User: The target is a UspA domain-containing protein from Lacticaseibacillus: MAKVASFPGTSIQPVRHIMVGVEPTDTTQLGLQLAVARALTEHATLTLAMVMEPYDVSVYVRMNTQLLDRARTGMRHRLHTYARLARKAGVTTVTTFFAEGMPGDVLVNEAIPQVKPDLLIVGAETKVGAHRHFGSQVAYVVRYAPCTVTVAR

The starting design is a 71-residue minibinder: MKVTTDDDGDVYVEIDLKALGKPRDIYLTFIAPKDFRLERVSIIGSGDDRKLLVRFRSPSGEVKDFEFNLR

The two are predicted to dock like this:
């Protein structure tokens, strides 16, 4: 790709590295779908970021080290499955980022500094109460991320 | 560091950043380009400019590098 046509007077550069915040649900989540489509169109690298929120696991799981480790392993396996599927869909450079903490804080203060994406894609709040804080987490990301953010809904 | 190969022959390199001094569980995973093998995982640069380098090499000698900031 030698050159992208542009609106006169703009210096906006092509998107080269996309990061998307993903949930441990399935591949139909709009953020993931949009991120894969954009990466294919832009020929961009793609990082899938998943953040395990400690308050999303039950008290029983948090108190049992083995159950907590299995939950972490399961989430990371799901993340790797998404990455494999993104690569099979044609995204040539795929990496993942997994961490624990509050999603907005982790994305803004840990993931973006390490990954250096040109574009961050996040899904809007789900209707499931287990992620009640996603509205505030998305708002935090939009407010504080030092890169362009797209909210998929 | 964990290196695995899936049923399609894709090579995954998973790196635990807590093992590199991060205070919380942070993992990075890199999928090797088709037919490339892992050649090197190293830390390059100095001070606040340190980066994690993951290098893959093809049978023909072509190199693909992945770099991530460490902080």
């Amino acid at each position: 790709m030698a050159k992208v046509a542009s609106f006169p007077g703009t210096s906006i550069q092509p998107v080269r590295h996309i990061m998307v915040g993903v949930e441990p649900t399935d591949t139909t989540q709009l953020g993931l779908q949009l991120a894969v489509a954009r990466a294919l169109t832009e020929h961009a690298t793609l990082t899938l970021a998943m953040v395990m929120e400690p308050y999303d696991v039950s008290v029983y799981v948090r108190m049992n080290t083995q159950l907590l480790d299995r939950a972490r392993t399961g989430m990371r396996h799901r993340l790797h499955t998404y990455a494999r599927l993104a690569r099979k869909a044609g995204v040539t450079t795929v990496t993942t980022f997994f961490a624990e903490g509050m999603p907005g804080d982790v994305l803004v203060n840990e993931a973006i500094p390490q990954v250096k994406p040109d574009l961050l894609i996040v899904g809007a709040e789900t209707k499931v109460g287990a992620h009640r804080h996603f509205g505030s987490q998305v708002a935090y990301v939009v407010r504080y991320a030092p890169c362009t953010v797209t909210v998929a809904r | 560091m964990k290196v695995t190969t899936d049923d399609d022959g894709d090579v995954y390199v998973e790196i635990d950043l807590k093992a590199l001094g991060k205070p919380r569980d942070i993992y990075l995973t890199f999928i090797a380009p088709k037919d490339f093998r892992l050649e090197r995982v190293s830390i390059i640069g100095s001070g606040d400019d340190r980066k994690l380098l993951v290098r893959f090499r093809s049978p023909s000698g072509e190199v693909k590098d992945f770099e991530f900031n460490l902080r």

How does it sit?

Expert: All structures and outcomes here are model predictions, plausible but not confirmed by measurement. The binder's third strand pairs with a target strand, Tyr27 and Thr29 making backbone hydrogen bonds to target Phe98 and Thr96. From the binder's sixth strand, Phe66 and Phe68 cover target Thr93, Thr95 and Val115. Binder Asp8, Asp10 and Glu14 form salt bridges with Lys88, Arg87 and Arg76 on a target helix. This design is the baseline until a variant outranks it.

User: What does changing binder isoleucine 31 to valine do?

Expert: The variant ranks far lower. Ile31, on the third strand, rests against target Ala83, Arg87 and Val94. Valine is a carbon smaller and may underfill that space, though no reliable pose emerges to show it.

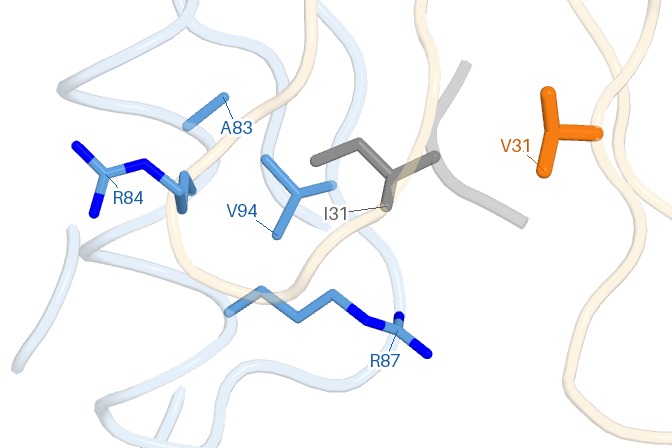
Isoleucine 31 to valine on the baseline pose, with the old side chain gray, the new one orange, and target Ala83, Arg87 and Val94 blue. The close-ups each come from a single predicted structure, whose polar contacts are dashed; the text goes by what most predictions agree on, which may be fewer bonds.

User: And aspartate 8 to tyrosine?

Expert: It ranks much lower, with no dependable placement. Tyrosine lacks the charge behind this loop's salt bridge to target Lys88, a likely cause.

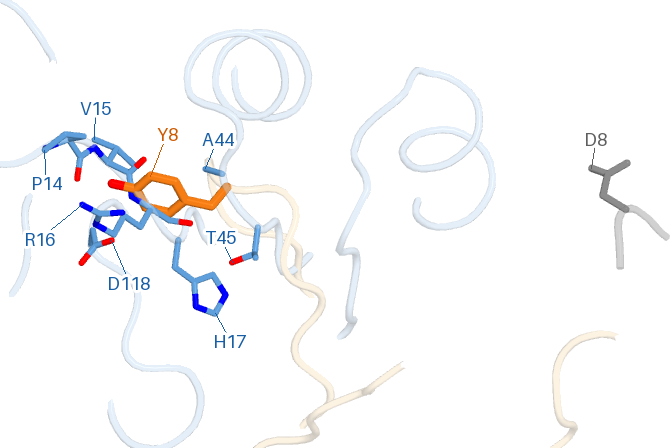
Aspartate 8 to tyrosine on the baseline pose, with target Arg16, His17 and Asp118.

User: Asparagine 69 to tryptophan?

Expert: This ranks far lower. Asn69, on the sixth strand, hydrogen bonds to the backbone of target Pro113. A bulky indole may not fit there, but the variant's pose is uncertain.

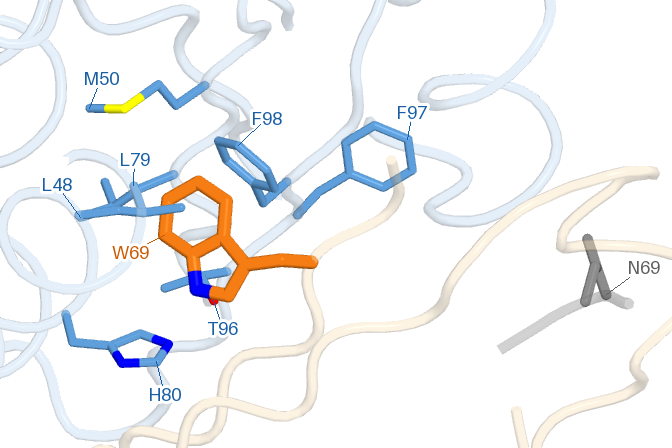
Asparagine 69 to tryptophan on the baseline pose, with target His80, Phe97 and Phe98.

User: What about glutamate 14 to isoleucine, leucine 28 to glycine, threonine 29 to glutamine and proline 33 to glutamine?

Expert: Together they rank much lower. The binder shifts, losing Glu14's salt bridge to target Arg76, Leu28's packing against Phe97 and Thr29's hydrogen bonds to His80 and Thr96, while Gln33 reaches target Thr93. Disrupted strand pairing is plausible, but no single substitution can be blamed.

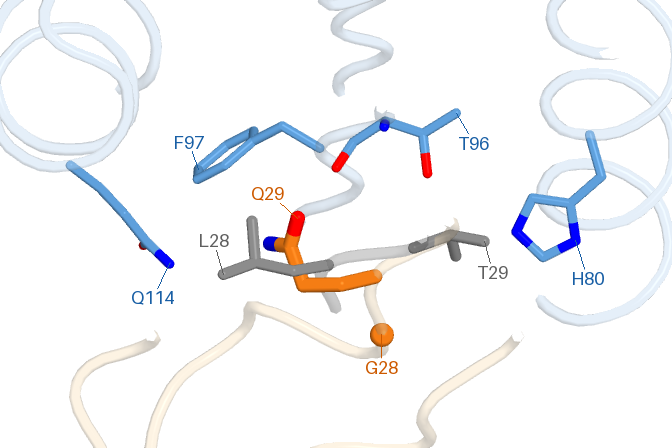
Threonine 29 to glutamine and leucine 28 to glycine, with target His80, Thr96 and Phe97.

User: Aspartate 8 to serine?

Expert: The design ranks far lower and cannot be placed reliably. Small serine fares like large tyrosine, suggesting that the charge facing target Lys88 matters more than size.

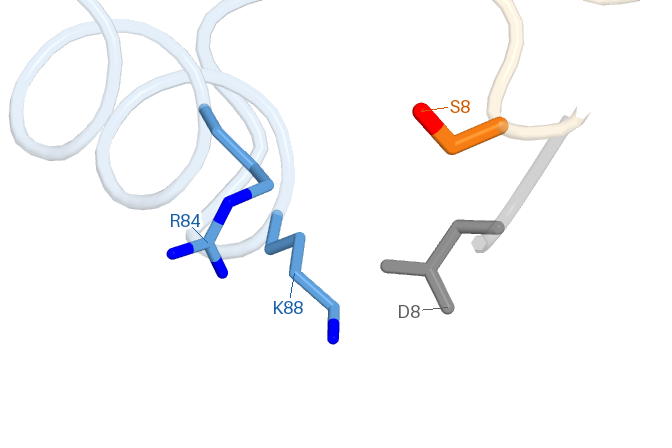
Aspartate 8 to serine on the baseline pose, with target Arg84 and Lys88.

User: Phenylalanine 68 to glutamate?

Expert: That ranks much lower, leaving the pose unresolved. The ring lies against target Thr95 and Val115, where burying a carboxylate is probably costly.

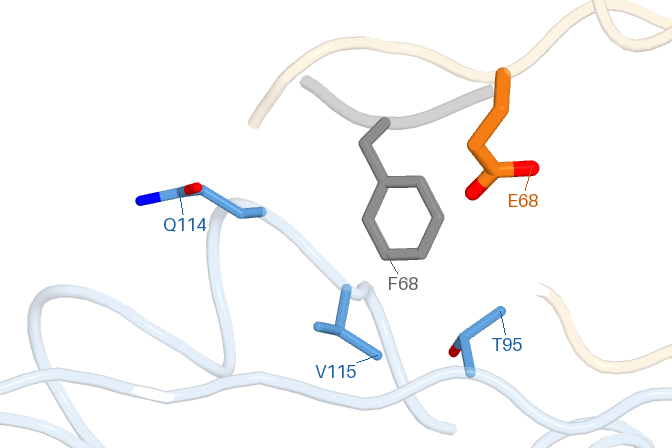
Phenylalanine 68 to glutamate on the baseline pose, with target Thr95, Gln114 and Val115.

User: Isoleucine 26 to arginine?

Expert: This ranks higher and becomes the baseline. Ile26, in the loop before the third strand, touches target Phe97 and Ala99. Arginine keeps the Ala99 contact, hydrogen bonds to the Glu100 backbone and forms a salt bridge with Glu110. Its long stem and charged tip seem to suit a hydrophobic patch bordered by acids.

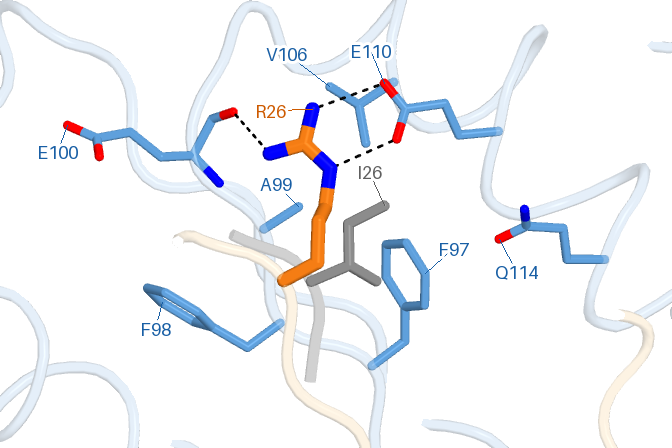
Isoleucine 26 to arginine, with target Phe97, Ala99, Glu100 and Glu110.

User: How does phenylalanine 68 to leucine fare?

Expert: It ranks about level, so the baseline stays. Phe68 now contacts target Phe97, Gln114 and Val115, whereas leucine keeps only Gln114. A smaller hydrophobic side chain apparently suffices.

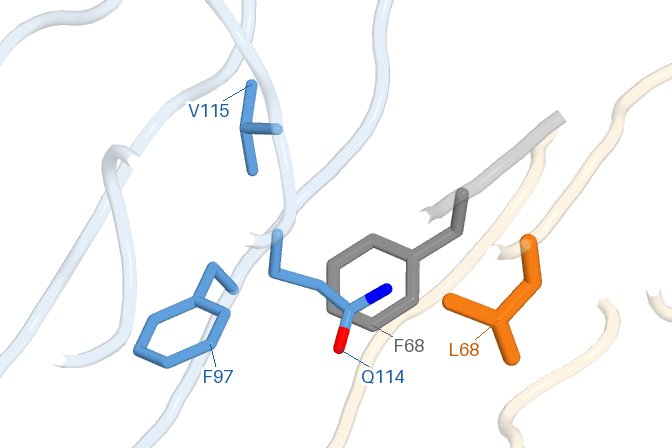
Phenylalanine 68 to leucine, with target Phe97, Gln114 and Val115.

User: Aspartate 8 to glutamate, tyrosine 12 to leucine, phenylalanine 30 to glutamate and arginine 71 to methionine?

Expert: The combination ranks far lower, without a trustworthy pose. In the baseline, Asp8, Tyr12 and Phe30 meet target Lys88, His80 and Thr95 respectively. Disturbing them may outweigh any relief from removing Arg71's positive charge near target Lys116.

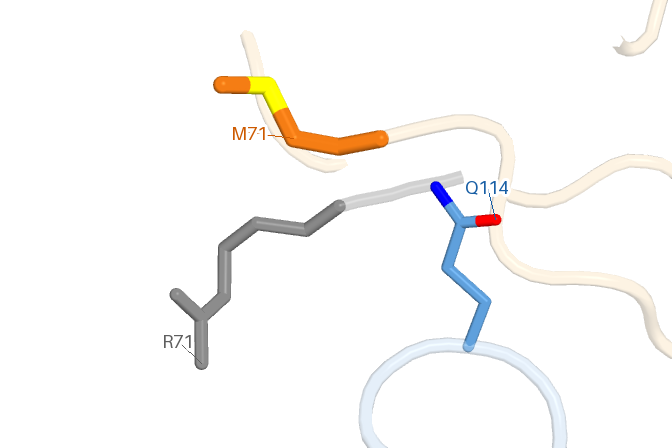
Arginine 71 to methionine on the baseline pose, with target Gln114.

User: Aspartate 7 to glutamate, lysine 22 to glutamate, phenylalanine 68 to leucine and asparagine 69 to histidine?

Expert: This variant ranks higher, and all four substitutions carry forward. The longer Glu7 reaches from its loop to form a salt bridge with target Arg84, while Glu22 has no stable partner. Leu68 lies against target Gln114 and Val115, and His69 retains the backbone pairing with Gln114 and packing against Gln114 and Lys116. The new bridge may help, but its effect is not isolated.

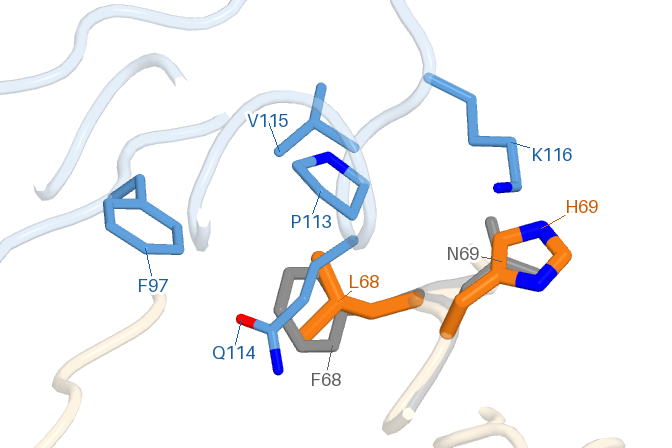
Asparagine 69 to histidine and phenylalanine 68 to leucine, with target Gln114, Val115 and Lys116.

User: Arginine 26 to valine?

Expert: Valine ranks much lower. It still touches target Phe97 but loses Ala99 and the Glu110 salt bridge, and binder Glu7's bridge also goes. As with isoleucine, hydrophobic contact alone seems to offer less than arginine does.

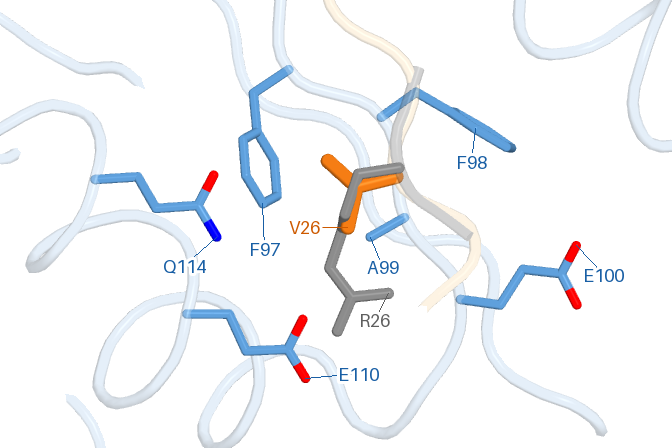
Arginine 26 to valine, with target Phe97, Ala99 and Glu110.

User: Arginine 24 to histidine?

Expert: The rank is essentially unchanged, and Arg24 stays. This loop residue forms a salt bridge with target Glu110, while histidine only grazes Gln114. Binder Arg26 gains packing against Glu110, which may compensate.

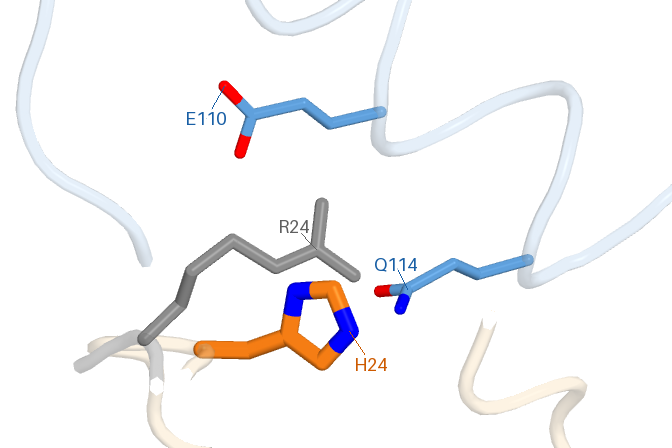
Arginine 24 to histidine, with target Glu110 and Gln114.

User: Leucine 70 to glutamate?

Expert: It ranks lower. Either residue, near the binder's end, only brushes target Gln114. Binder Arg26 loses its contact with target Phe97, but the local contacts offer no explanation.

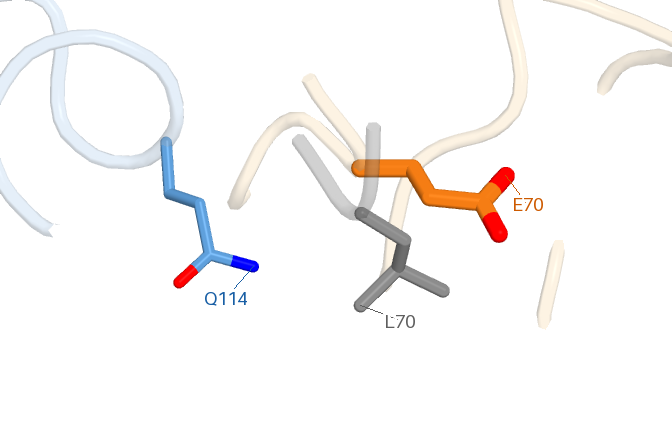
Leucine 70 to glutamate, with target Gln114.

User: Lysine 64 to serine?

Expert: Serine ranks lower. Lys64 hydrogen bonds from the sixth strand to target Thr93, and serine appears too short to reach. Salt bridges to target Arg76 and Arg84 disappear too.

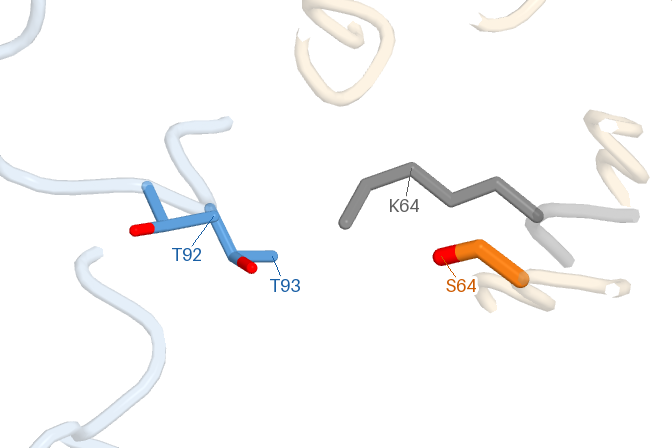
Lysine 64 to serine, with target Thr92 and Thr93.

User: Leucine 28 to valine?

Expert: It ranks higher, giving a new baseline. Both side chains meet target Phe97, but beta-branched valine favors strands and may steady the paired third strand. Elsewhere, binder Glu7 and Asp8 gain contacts with target Arg84, and Tyr12 with target His80.

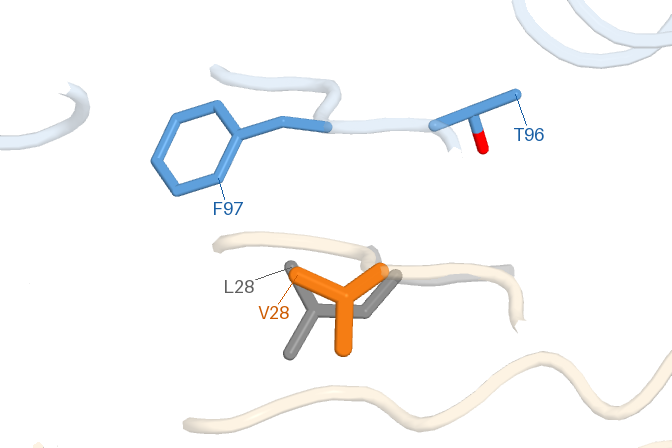
Leucine 28 to valine, with target Thr96 and Phe97.

User: Leucine 70 to tyrosine?

Expert: The variant ranks lower. Like leucine, tyrosine hardly reaches target Gln114. Binder Arg26 again loses target Phe97, so the effect may be indirect.

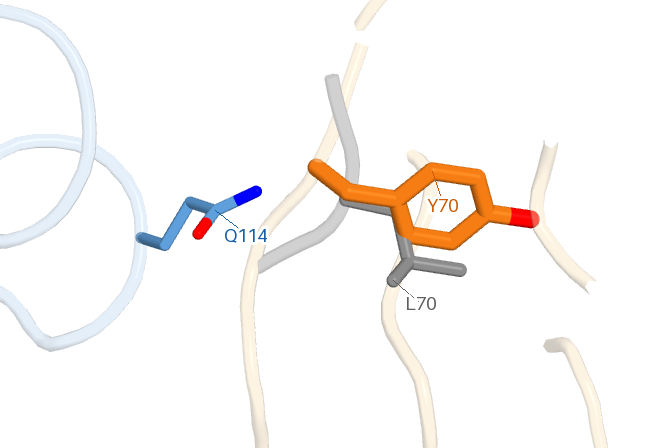
Leucine 70 to tyrosine, with target Gln114.

User: Glutamate 14 to asparagine, tyrosine 27 to glutamate, phenylalanine 30 to tyrosine and leucine 70 to isoleucine?

Expert: This set ranks far lower. Asn14 trades the salt bridge with target Arg76 for a hydrogen bond to His80. Glu27 bridges to Arg76 and keeps the backbone pairing, but loses tyrosine's packing against target Phe98. Tyr30 settles against target Thr95, and Ile70 remains peripheral. The lost aromatic contact may matter, though the effects cannot be separated.

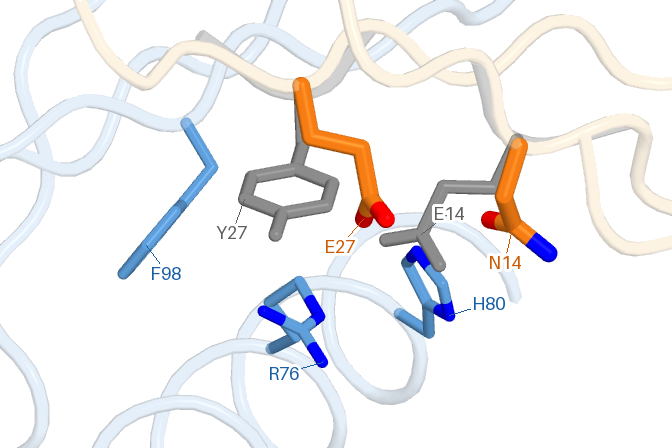
Tyrosine 27 to glutamate and glutamate 14 to asparagine, with target Arg76, His80 and Phe98.

User: Phenylalanine 30 to tryptophan?

Expert: Tryptophan ranks lower. From the third strand it presses against target Thr95, which Phe30 now only skims. However, binder Phe66 loses Thr95 and Lys64 loses its bond to target Thr93, suggesting that the larger ring crowds its neighbors.

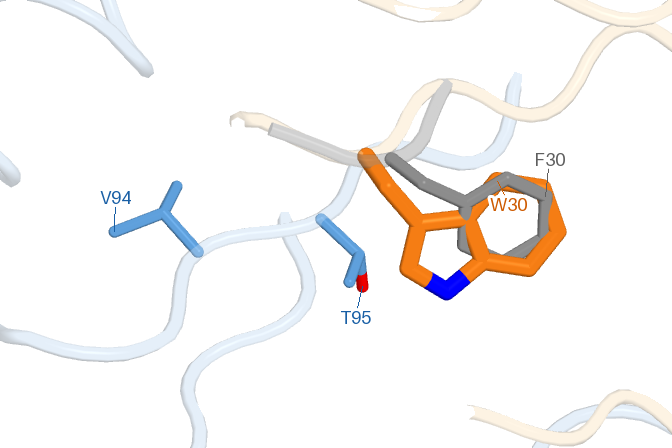
Phenylalanine 30 to tryptophan, with target Val94 and Thr95.

User: Aspartate 6 to tyrosine, phenylalanine 66 to serine, leucine 68 to isoleucine and leucine 70 to isoleucine?

Expert: These rank much lower. Tyr6, on the first strand, still touches target Arg84, but the bridges to it from Glu7 and Asp8 vanish. Ser66 gives up target Thr93 and Thr95, Ile68 loses Val115, and Ile70 makes no lasting contact. Lost packing and lost charge pairing could both contribute.

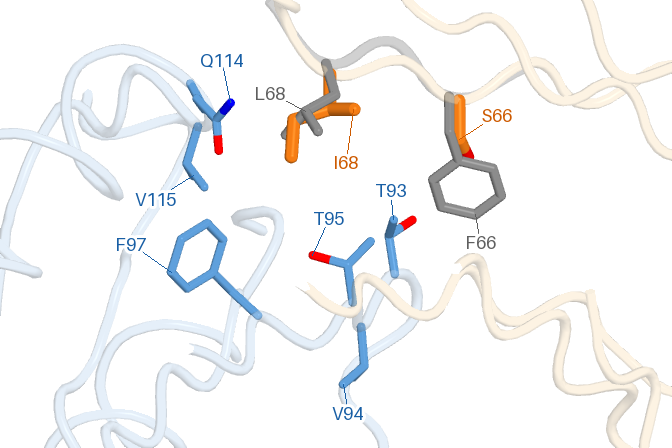
Leucine 68 to isoleucine and phenylalanine 66 to serine, with target Thr93, Thr95 and Val115.

User: Which design is best overall?

Expert: The baseline carrying Val28 is: MKVTTDEDGDVYVEIDLKALGEPRDRYVTFIAPKDFRLERVSIIGSGDDRKLLVRFRSPSGEVKDFELHLR

It ranks far higher than the start and has a confidently predicted interface. Its new residues are Glu7, Glu22, Arg26, Val28, Leu68 and His69.

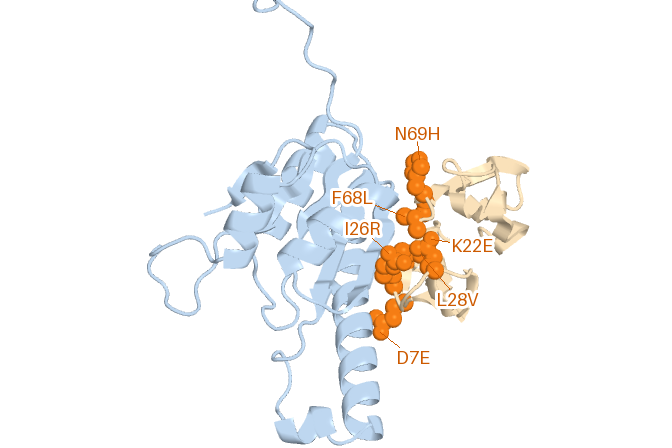
The final complex, with the target pale blue, the binder pale orange and the changed side chains as orange spheres.

User: What does this target want from a binder?

Expert: The predictions favor a paired strand with Tyr27 against target Phe98, a compact valine at 28 against Phe97, Thr29 bonding to His80 and Thr96, and isoleucine at 31 by Val94. They also favor complementary charge: acids at binder positions 7, 8, 10 and 14 facing the target's basic helix, and arginine at 26 reaching target Glu110. On the sixth strand, they prefer Lys64 and Phe66 by target Thr93, with leucine or phenylalanine at 68 by Val115.

They disfavor removing the charge at 8 or 26, shortening 31 or 64, placing an acid at 68, tryptophan at 30 or 69, and glutamate or tyrosine at 70. The preferences at 7, 14, 27, 29 and 66 are less certain because those positions change only in groups, and the one at 10 rests on modelled contacts alone.